Point mutations in a nanobody directed at a DUF192 domain-containing protein from Aeromicrobium

Target, DUF192 domain-containing protein (Aeromicrobium): MTRLIVDGRDVAPVEIADTARSRRRGLLGRDGIDGALWLRPCRHVHGLRMRFDLDIAHVTRSGHVIAVDVLRRNRLGSFQRGTASIIEAERGAFEQWGLVAGSHVAAEPAS
Starting nanobody, with residues in both chains numbered sequentially as shown: QVQLQESGGGLVQAGGSLRLSCAASGNPDDLANMGWYRQAPGKEREFVAAIIDNDDIIYADSVKGRFTISRDNAKNTVYLQMNSLKPEDTAVYYCASGDSDYWGQGTQVTVSS

Predicted starting complex, target first:
């Protein structure tokens, strides 16, 4: 199981969405997620037809978090310059993980 | 930095049709996701239809099969073709883009029985 690393800390499982189909599907049809979904590459997202609100992080190619925001369900997403990928989680999860703008994130295999 | 202008609303008999237009200008990245919402008096604004990343189209279940969203990229205009209109479709229709922080002023659609 791939793990989300925030500032060197293993905080949660992470699913990688790196195909066009998986990025387009996102978290549709789900009532939640254990951990995070990391969409790579991805520059913006939407909450249309989602069943729950999301924490989203805009991540550069080097793994630097440049912005975090809440994406309400049934809202169109926004663009943030410099975004190479996006991490999504249930609203409130980033606070638990200490994931903020300025954090460094990575995906690593479970040890 | 996005400007949106809706047009094409009006009064129509049940079963009739209308075509709404949304003329848009602004940063192309902010216009990649565009859609329509509506708000009836005393109700919350609800999603109607969207074009996502210029290739995916999403409809609310209540309008699927009756409404068609399309885009003319040469004119930066998004359209909502509304067929088989019902009194329940009566609302102010809003064009939206980006994170739904960019809205037009709305156009009234009234469907009489």
């Amino acid at each position: 199981m791939t793990r989300l690393i925030v500032d060197g800390r293993d905080v949660a499982p992470v699913e990688i969405a790196d195909t066009a189909r998986s990025r387009r599907r996102g978290l549709l049809g789900r009532d939640g997620i254990d951990g995070a979904l990391w969409l790579r590459p991805c520059r913006h997202v939407h909450g249309l037809r989602m069943r729950f609100d999301l924490d989203i992080a805009h991540v550069t190619r080097s793994g630097h978090v440049i912005a975090v925001d809440v994406l309400r369900r049934n809202r169109l997403g926004s663009f943030q310059r410099g975004t190479a990928s996006i991490i999504e989680a249930e609203r409130g999860a980033f606070e638990q993980w200490g994931l903020v703008a300025g954090s460094h994130v990575a995906a690593e295999p479970a040890s | 930095q996005v400007q949106l202008q809706e047009s094409g609303g009006g009064l129509v008999q049940a079963g009739g049709s209308l075509r709404l237009s949304c003329a848009a200008s602004g940063n192309p990245d902010d216009l990649a996701n565009m859609g329509w919402y509506r708000q009836a008096p005393g109700k919350e604004r609800e999603f109607v239809a969207a074009i996502i990343d210029n290739d995916d189209i999403i409809y609310a279940d209540s309008v699927k099969g009756r409404f068609t969203i399309s885009r003319d990229n040469a004119k930066n205009t998004v359209y909502l073709q509304m067929n088989s209109l019902k009194p329940e479709d009566t609302a102010v229709y809003y064009c939206a883009s980006g994170d739904s922080d960019y809205w037009g002023q709305g156009t009234q659609v009234t469907v009489s029985s």

All structures and outcomes given here were computed by models, and none was measured in an experiment.

Trial 1. The mutation M34A was made in the starting design, which served as the first template. Met34 lay in CDR1 of the binder and made only slight contact with target residue Leu76. Predicted binding was reduced, and the template was kept. The model did not place the Ala34 variant reliably, so its contacts were unknown. Alanine is much smaller than methionine, but the old residue had touched the target so lightly that the contacts did not explain the drop.

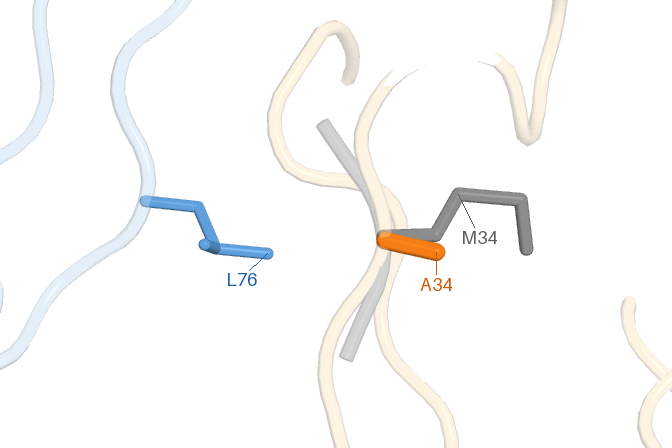
Close-up of M34A, with the old side chain in gray, the new one in orange and target residue Leu76 in blue; the variant is laid onto the earlier design's pose. The close-ups each come from a single predicted structure, whose polar contacts are dashed; the text follows the consensus of the predictions, so the two can differ.

Trial 2. The next mutation was D101Q, in CDR3 of the binder. In the template, the negatively charged Asp101 formed a salt bridge with the positively charged Arg75 of the target. The calculation disfavored the change, and Asp101 stayed. No dependable placement was obtained for the variant. Glutamine is polar but uncharged, so the likely reason was the loss of the charge that had paired with Arg75.

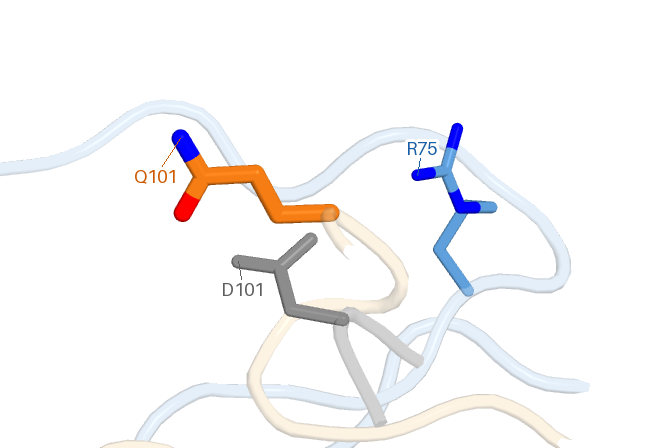
Close-up of D101Q beside target residue Arg75.

Trial 3. G98I replaced another CDR3 residue of the binder. Gly98 had no side chain to offer, but its backbone hydrogen-bonded with the backbone of target residue Gly77. With isoleucine there, computed binding went down, and the mutation was not carried forward. The model could not settle on a trustworthy pose for the variant. The bulky, branched side chain probably crowded a place where the template had carried only a hydrogen atom.

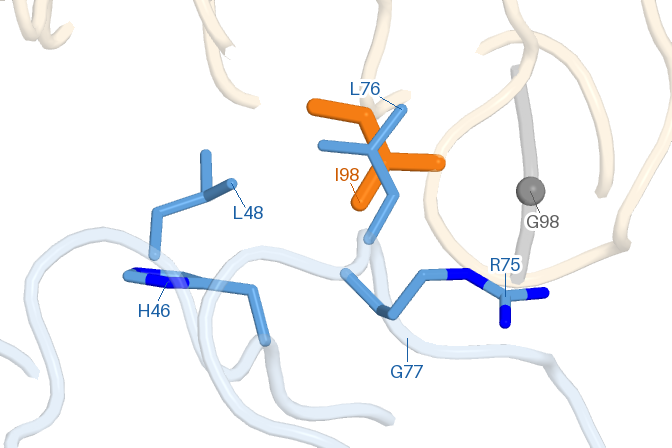
Close-up of G98I near target residues His46, Leu48, Arg75, Leu76 and Gly77, with the variant laid onto the earlier design's pose.

Trial 4. A96F was made at the start of the binder's CDR3. The small Ala96 only grazed target residue Leu76. Predicted affinity fell relative to the template, which was retained. Phe96 could not be positioned with confidence, so whether it reached Leu76 was not known. Phenylalanine is greasy enough to suit a leucine, but it is far larger than alanine, and lack of room was the probable difficulty.

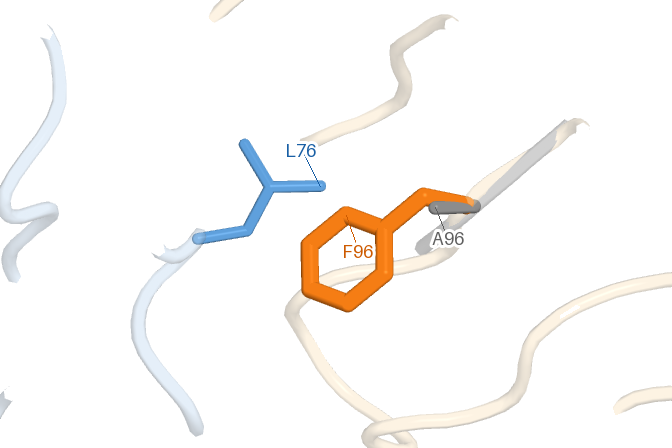
Close-up of A96F beside target residue Leu76, with the variant laid onto the earlier design's pose.

Trial 5. D53S changed a CDR2 residue of the binder. The side chain of Asp53 hydrogen-bonded to target residue His44 and also rested against it. Predicted binding was weaker with serine, and Asp53 was kept. The variant's pose was too uncertain to show which contacts survived. Serine can still form hydrogen bonds, but it is shorter than aspartate and carries no charge, which probably made it a poorer partner for His44.

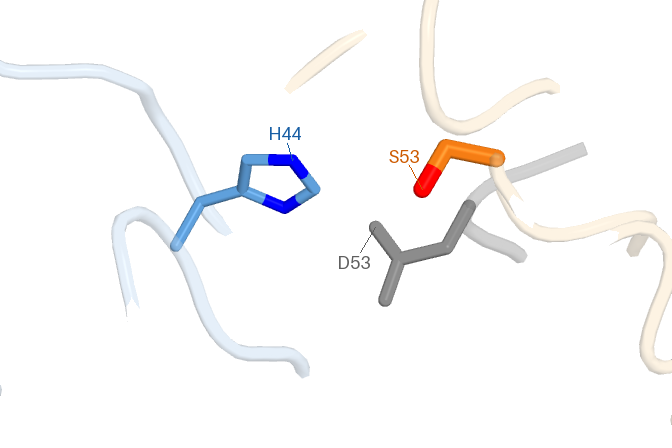
Close-up of D53S beside target residue His44, with the variant laid onto the earlier design's pose.

Trial 6. D99G was made in CDR3 of the binder. The backbone of Asp99 hydrogen-bonded to target residue Arg75, and the residue also packed against Ser78. Predicted binding was improved, and D99G was carried into the template. Gly99 now paired backbone to backbone with target residue Leu76. Elsewhere in the binder, Ala32 came to rest on Phe79 and Ala50 on Leu76, while Ile52 exchanged His46 and Leu48 for His44, and Asp53 lost its hydrogen bond to His44. The small size of glycine may have let the loop settle into this new arrangement.

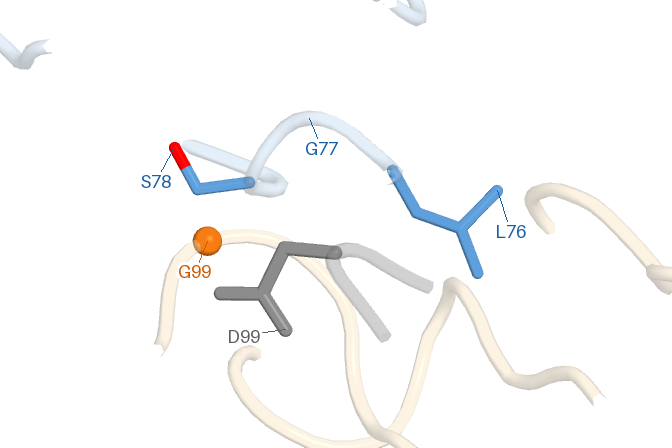
Close-up of D99G near target residues Leu76, Gly77 and Ser78.

Trial 7. The same position was then changed by G99N. In the template, the backbone of binder residue Gly99 hydrogen-bonded with the backbone of target residue Leu76. Computed binding went down, and Gly99 remained. The modelled pose of the Asn99 variant was not reliable enough to say whether that pairing persisted. Asparagine is close to aspartate in size, and both were disfavored by the calculation relative to glycine, so a side chain at this point was probably in the way.

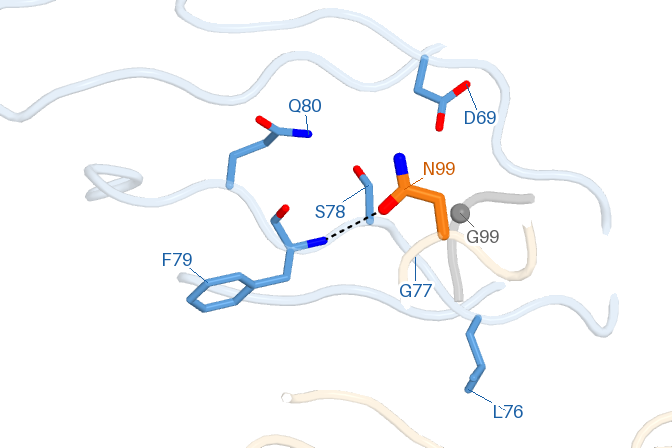
Close-up of G99N near target residues Asp69, Leu76, Gly77, Ser78, Phe79 and Gln80.

Trial 8. I52F was made in CDR2 of the binder. Ile52 packed against target residue His44 in the template. Predicted affinity rose by a large margin, and I52F joined D99G in the template. Phe52 covered His44, His46 and Leu76 together. The side chain of binder residue Asn33 also gained a hydrogen bond to the backbone of Ser78, and Asp53 regained its hydrogen bond to His44. The broad aromatic ring was probably better suited than isoleucine to a surface made of two histidines and a leucine.

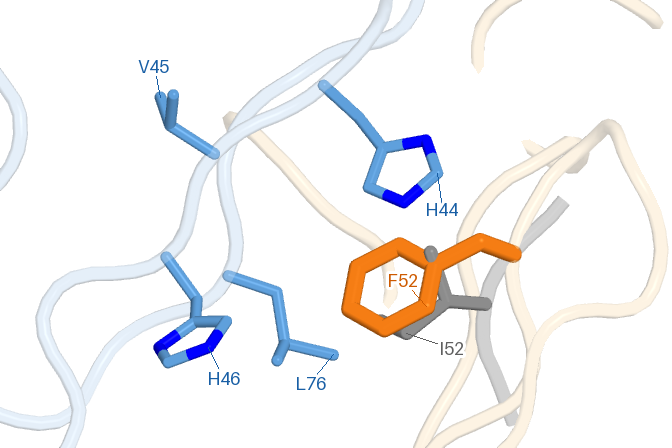
Close-up of I52F near target residues His44, Val45, His46 and Leu76.

Trial 9. F52V was tested at the same CDR2 position. Phe52 of the binder packed against target residues His44, His46 and Leu76. The calculation strongly disfavored valine, and Phe52 was kept. Val52 only brushed His46 and Leu76. Asn33 lost its hydrogen bond to the backbone of Ser78 but packed on Leu76, Ala50 came away from Leu76, and Asp53 moved from Phe79 to His44, while Asp61 gained a salt bridge with Arg49. Valine is hydrophobic but small, and it was probably unable to fill the space the ring had occupied.

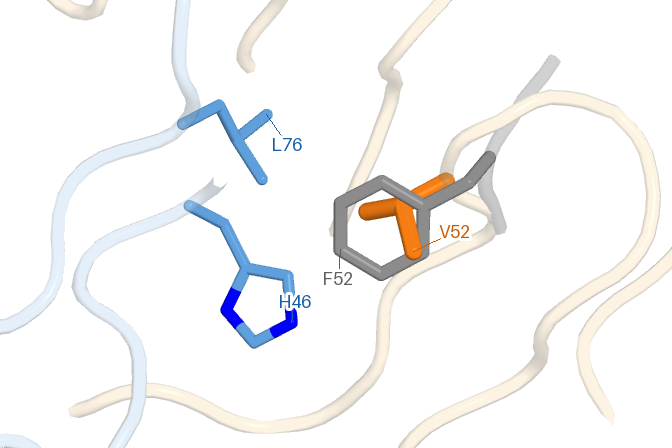
Close-up of F52V near target residues His46 and Leu76, with the old binder laid onto the new pose.

Trial 10. G98I was made again, this time in the template carrying D99G and I52F. Gly98, in the binder's CDR3, now lay in light contact with target residues Leu76, Gly77 and Ser78. Predicted binding was much weaker than for the template, which did not change. Once more the model gave no pose for Ile98 that could be trusted. The close passage of the loop over these residues probably left little space for a branched side chain.

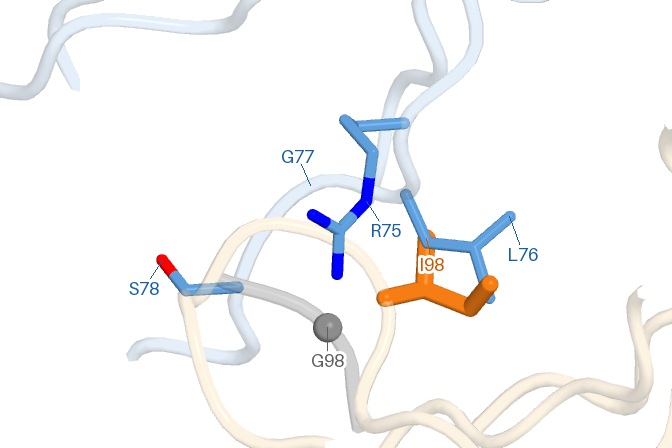
Close-up of G98I near target residues Arg75, Leu76, Gly77 and Ser78, with the variant laid onto the earlier design's pose.

Trial 11. F52S placed a small polar residue in CDR2 of the binder. The template's Phe52 packed against His44, His46 and Leu76 of the target. Predicted affinity fell sharply, and the mutation was dropped. The position of the variant on the target remained unclear. Serine has neither the size nor the hydrophobic character of phenylalanine, and the loss of that packing was the likely cause.

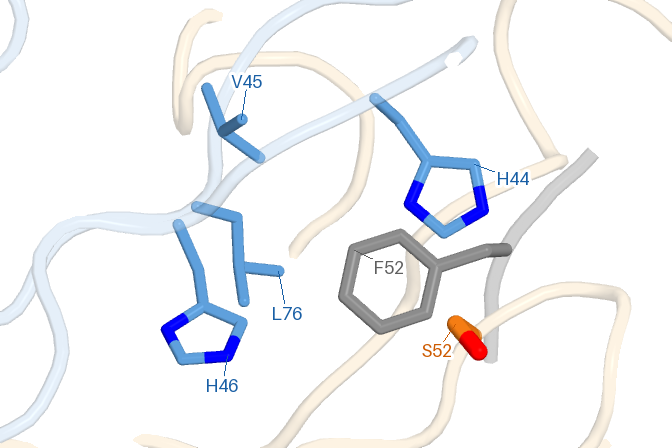
Close-up of F52S near target residues His44, Val45, His46 and Leu76.

Trial 12. M34A was tried again, now in the template carrying D99G and I52F. Met34, in CDR1 of the binder, still made only slight contact with target residue Leu76. Predicted binding was improved, and M34A was carried forward with the other two mutations. Ala34 touched Leu76 as lightly as methionine had, so the contacts did not explain the gain. The same mutation had been disfavored by the calculation in the starting design, which suggests that its effect depended on the surrounding sequence.

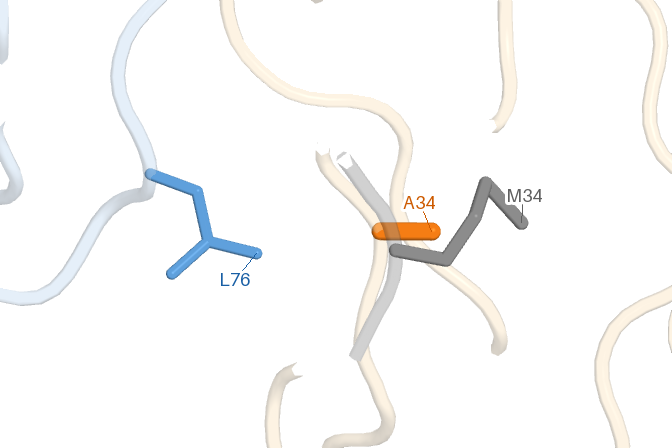
Close-up of M34A beside target residue Leu76.

Trial 13. G35L was made next to the new Ala34, in CDR1 of the binder. Gly35 just met target residue Leu76. The calculation disfavored leucine by a wide margin, and glycine was kept. No firm pose emerged for the variant. Leucine might have been expected to suit another leucine, but its size was probably too great for a site that had held no side chain.

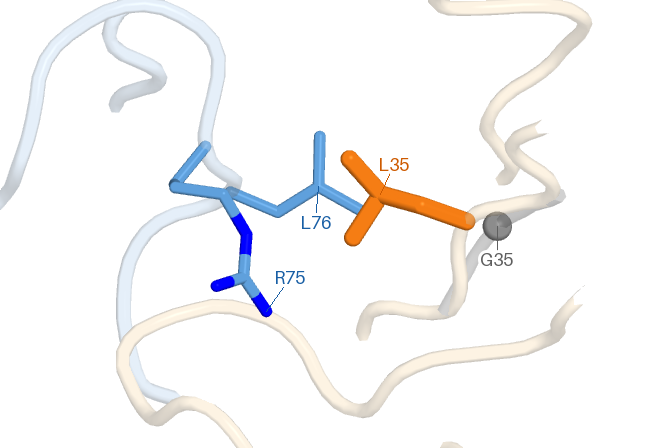
Close-up of G35L near target residues Arg75 and Leu76, with the variant laid onto the earlier design's pose.

Trial 14. D101G removed the side chain of a CDR3 residue of the binder. In the current template, Asp101 formed salt bridges with both Arg72 and Arg75 of the target. Computed binding went down steeply, and Asp101 stayed in place. The variant could not be placed on the target with any certainty. Glycine has no charge to set against the two arginines, which was the probable reason and agreed with the result for glutamine at this position.

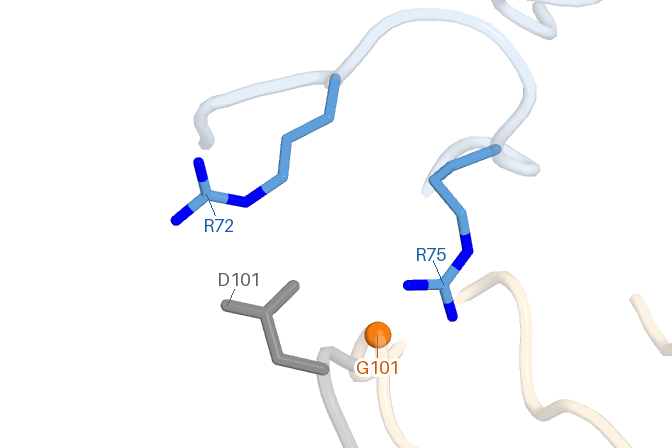
Close-up of D101G near target residues Arg72 and Arg75, with the variant laid onto the earlier design's pose.

Trial 15. G35Y put a large aromatic residue at the CDR1 position tested with leucine. Gly35 of the binder lay lightly against target residue Leu76. Predicted binding was greatly reduced, and the template was unchanged. The model remained unsure where the variant would sit. Tyrosine differs from leucine in having a ring and a hydroxyl group, yet both are bulky, so crowding was again the likelier explanation.

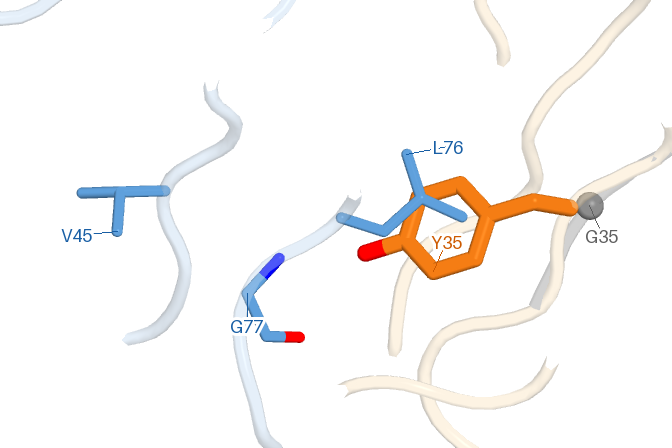
Close-up of G35Y near target residues Val45, Leu76 and Gly77, with the variant laid onto the earlier design's pose.

Trial 16. G98M introduced a long, flexible side chain in CDR3 of the binder. Gly98 ran close to target residues Leu76, Gly77 and Ser78 without packing firmly on any of them. Predicted affinity dropped far below that of the template, and glycine was retained. The contacts of Met98 could not be established from the uncertain model. Methionine is unbranched, unlike isoleucine, so the trouble probably lay in bulk rather than in branching alone.

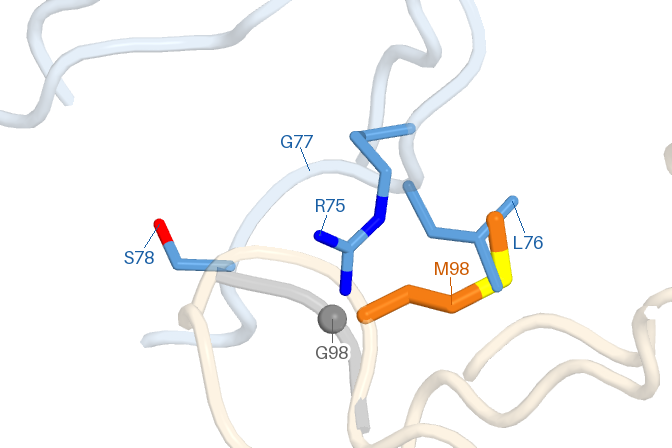
Close-up of G98M near target residues Arg75, Leu76, Gly77 and Ser78, with the variant laid onto the earlier design's pose.

Trial 17. G98A made the smallest possible addition of a side chain at the same position. The template's Gly98 lightly touched Leu76, Gly77 and Ser78 of the target. Predicted binding was again much weaker, and Gly98 was kept. Ala98 packed against Leu76, but this added contact did not bring a better result. Even one methyl group was probably more than this part of the loop could accommodate.

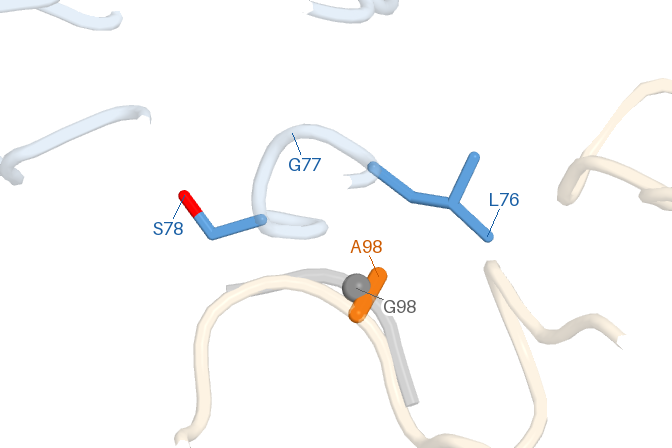
Close-up of G98A near target residues Leu76, Gly77 and Ser78.

The best design by prediction was therefore the template from trial 12, which carried D99G, I52F and M34A. Its predicted binding was far stronger than that of the starting design, and its interface was modelled with confidence.

Final nanobody: QVQLQESGGGLVQAGGSLRLSCAASGNPDDLANAGWYRQAPGKEREFVAAIFDNDDIIYADSVKGRFTISRDNAKNTVYLQMNSLKPEDTAVYYCASGGSDYWGQGTQVTVSS

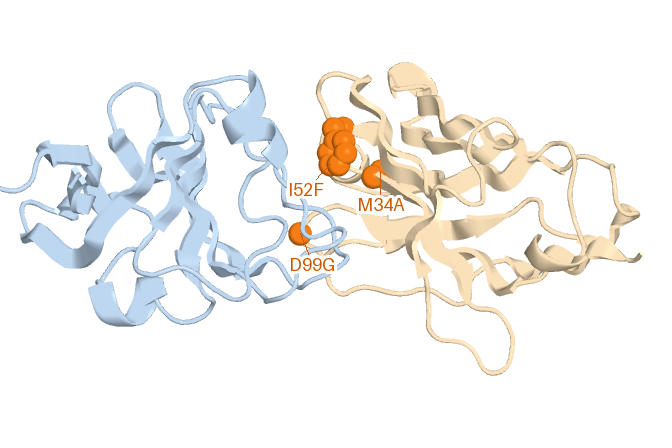
The whole final complex, with the target in pale blue, the binder in pale orange and the side chains that differ from the start shown as orange spheres.

In the final model, the target presented a hydrophobic and aromatic patch, formed by His44, His46, Leu76 and Phe79, beside a positively charged edge that included Arg72 and Arg75. For the patch, the predictions favored a large aromatic side chain at binder position 52. Phenylalanine was preferred to isoleucine, valine and serine, and no other aromatic residue was tested.

For the charged edge, they favored a negative side chain at position 101, where both neutral replacements were disfavored. Aspartate was also preferred to serine at position 53, where it faced His44 and, in the final model, formed a salt bridge with Arg43. That comparison was made only in the starting design.

Where the binder's loops ran close to Leu76, Gly77 and Ser78, the predictions favored glycine. At position 98, alanine, methionine and isoleucine were all disfavored, and at position 99 glycine was preferred to aspartate and asparagine. Glycine was also favored at position 35 over leucine and tyrosine, and alanine at position 96 over phenylalanine, the latter tested only in the starting design. Position 34 gave a less certain lesson, because alanine was disfavored in the starting design but favored once Gly99 and Phe52 were both present, and the trials did not show which of the two mattered.

Overall, the predictions favored a broad aromatic contact from CDR2, an acidic residue opposite the arginines, and slim loops near Leu76. They advised against adding bulk to those loops, even where the added side chain was hydrophobic, and against removing the negative charge at position 101.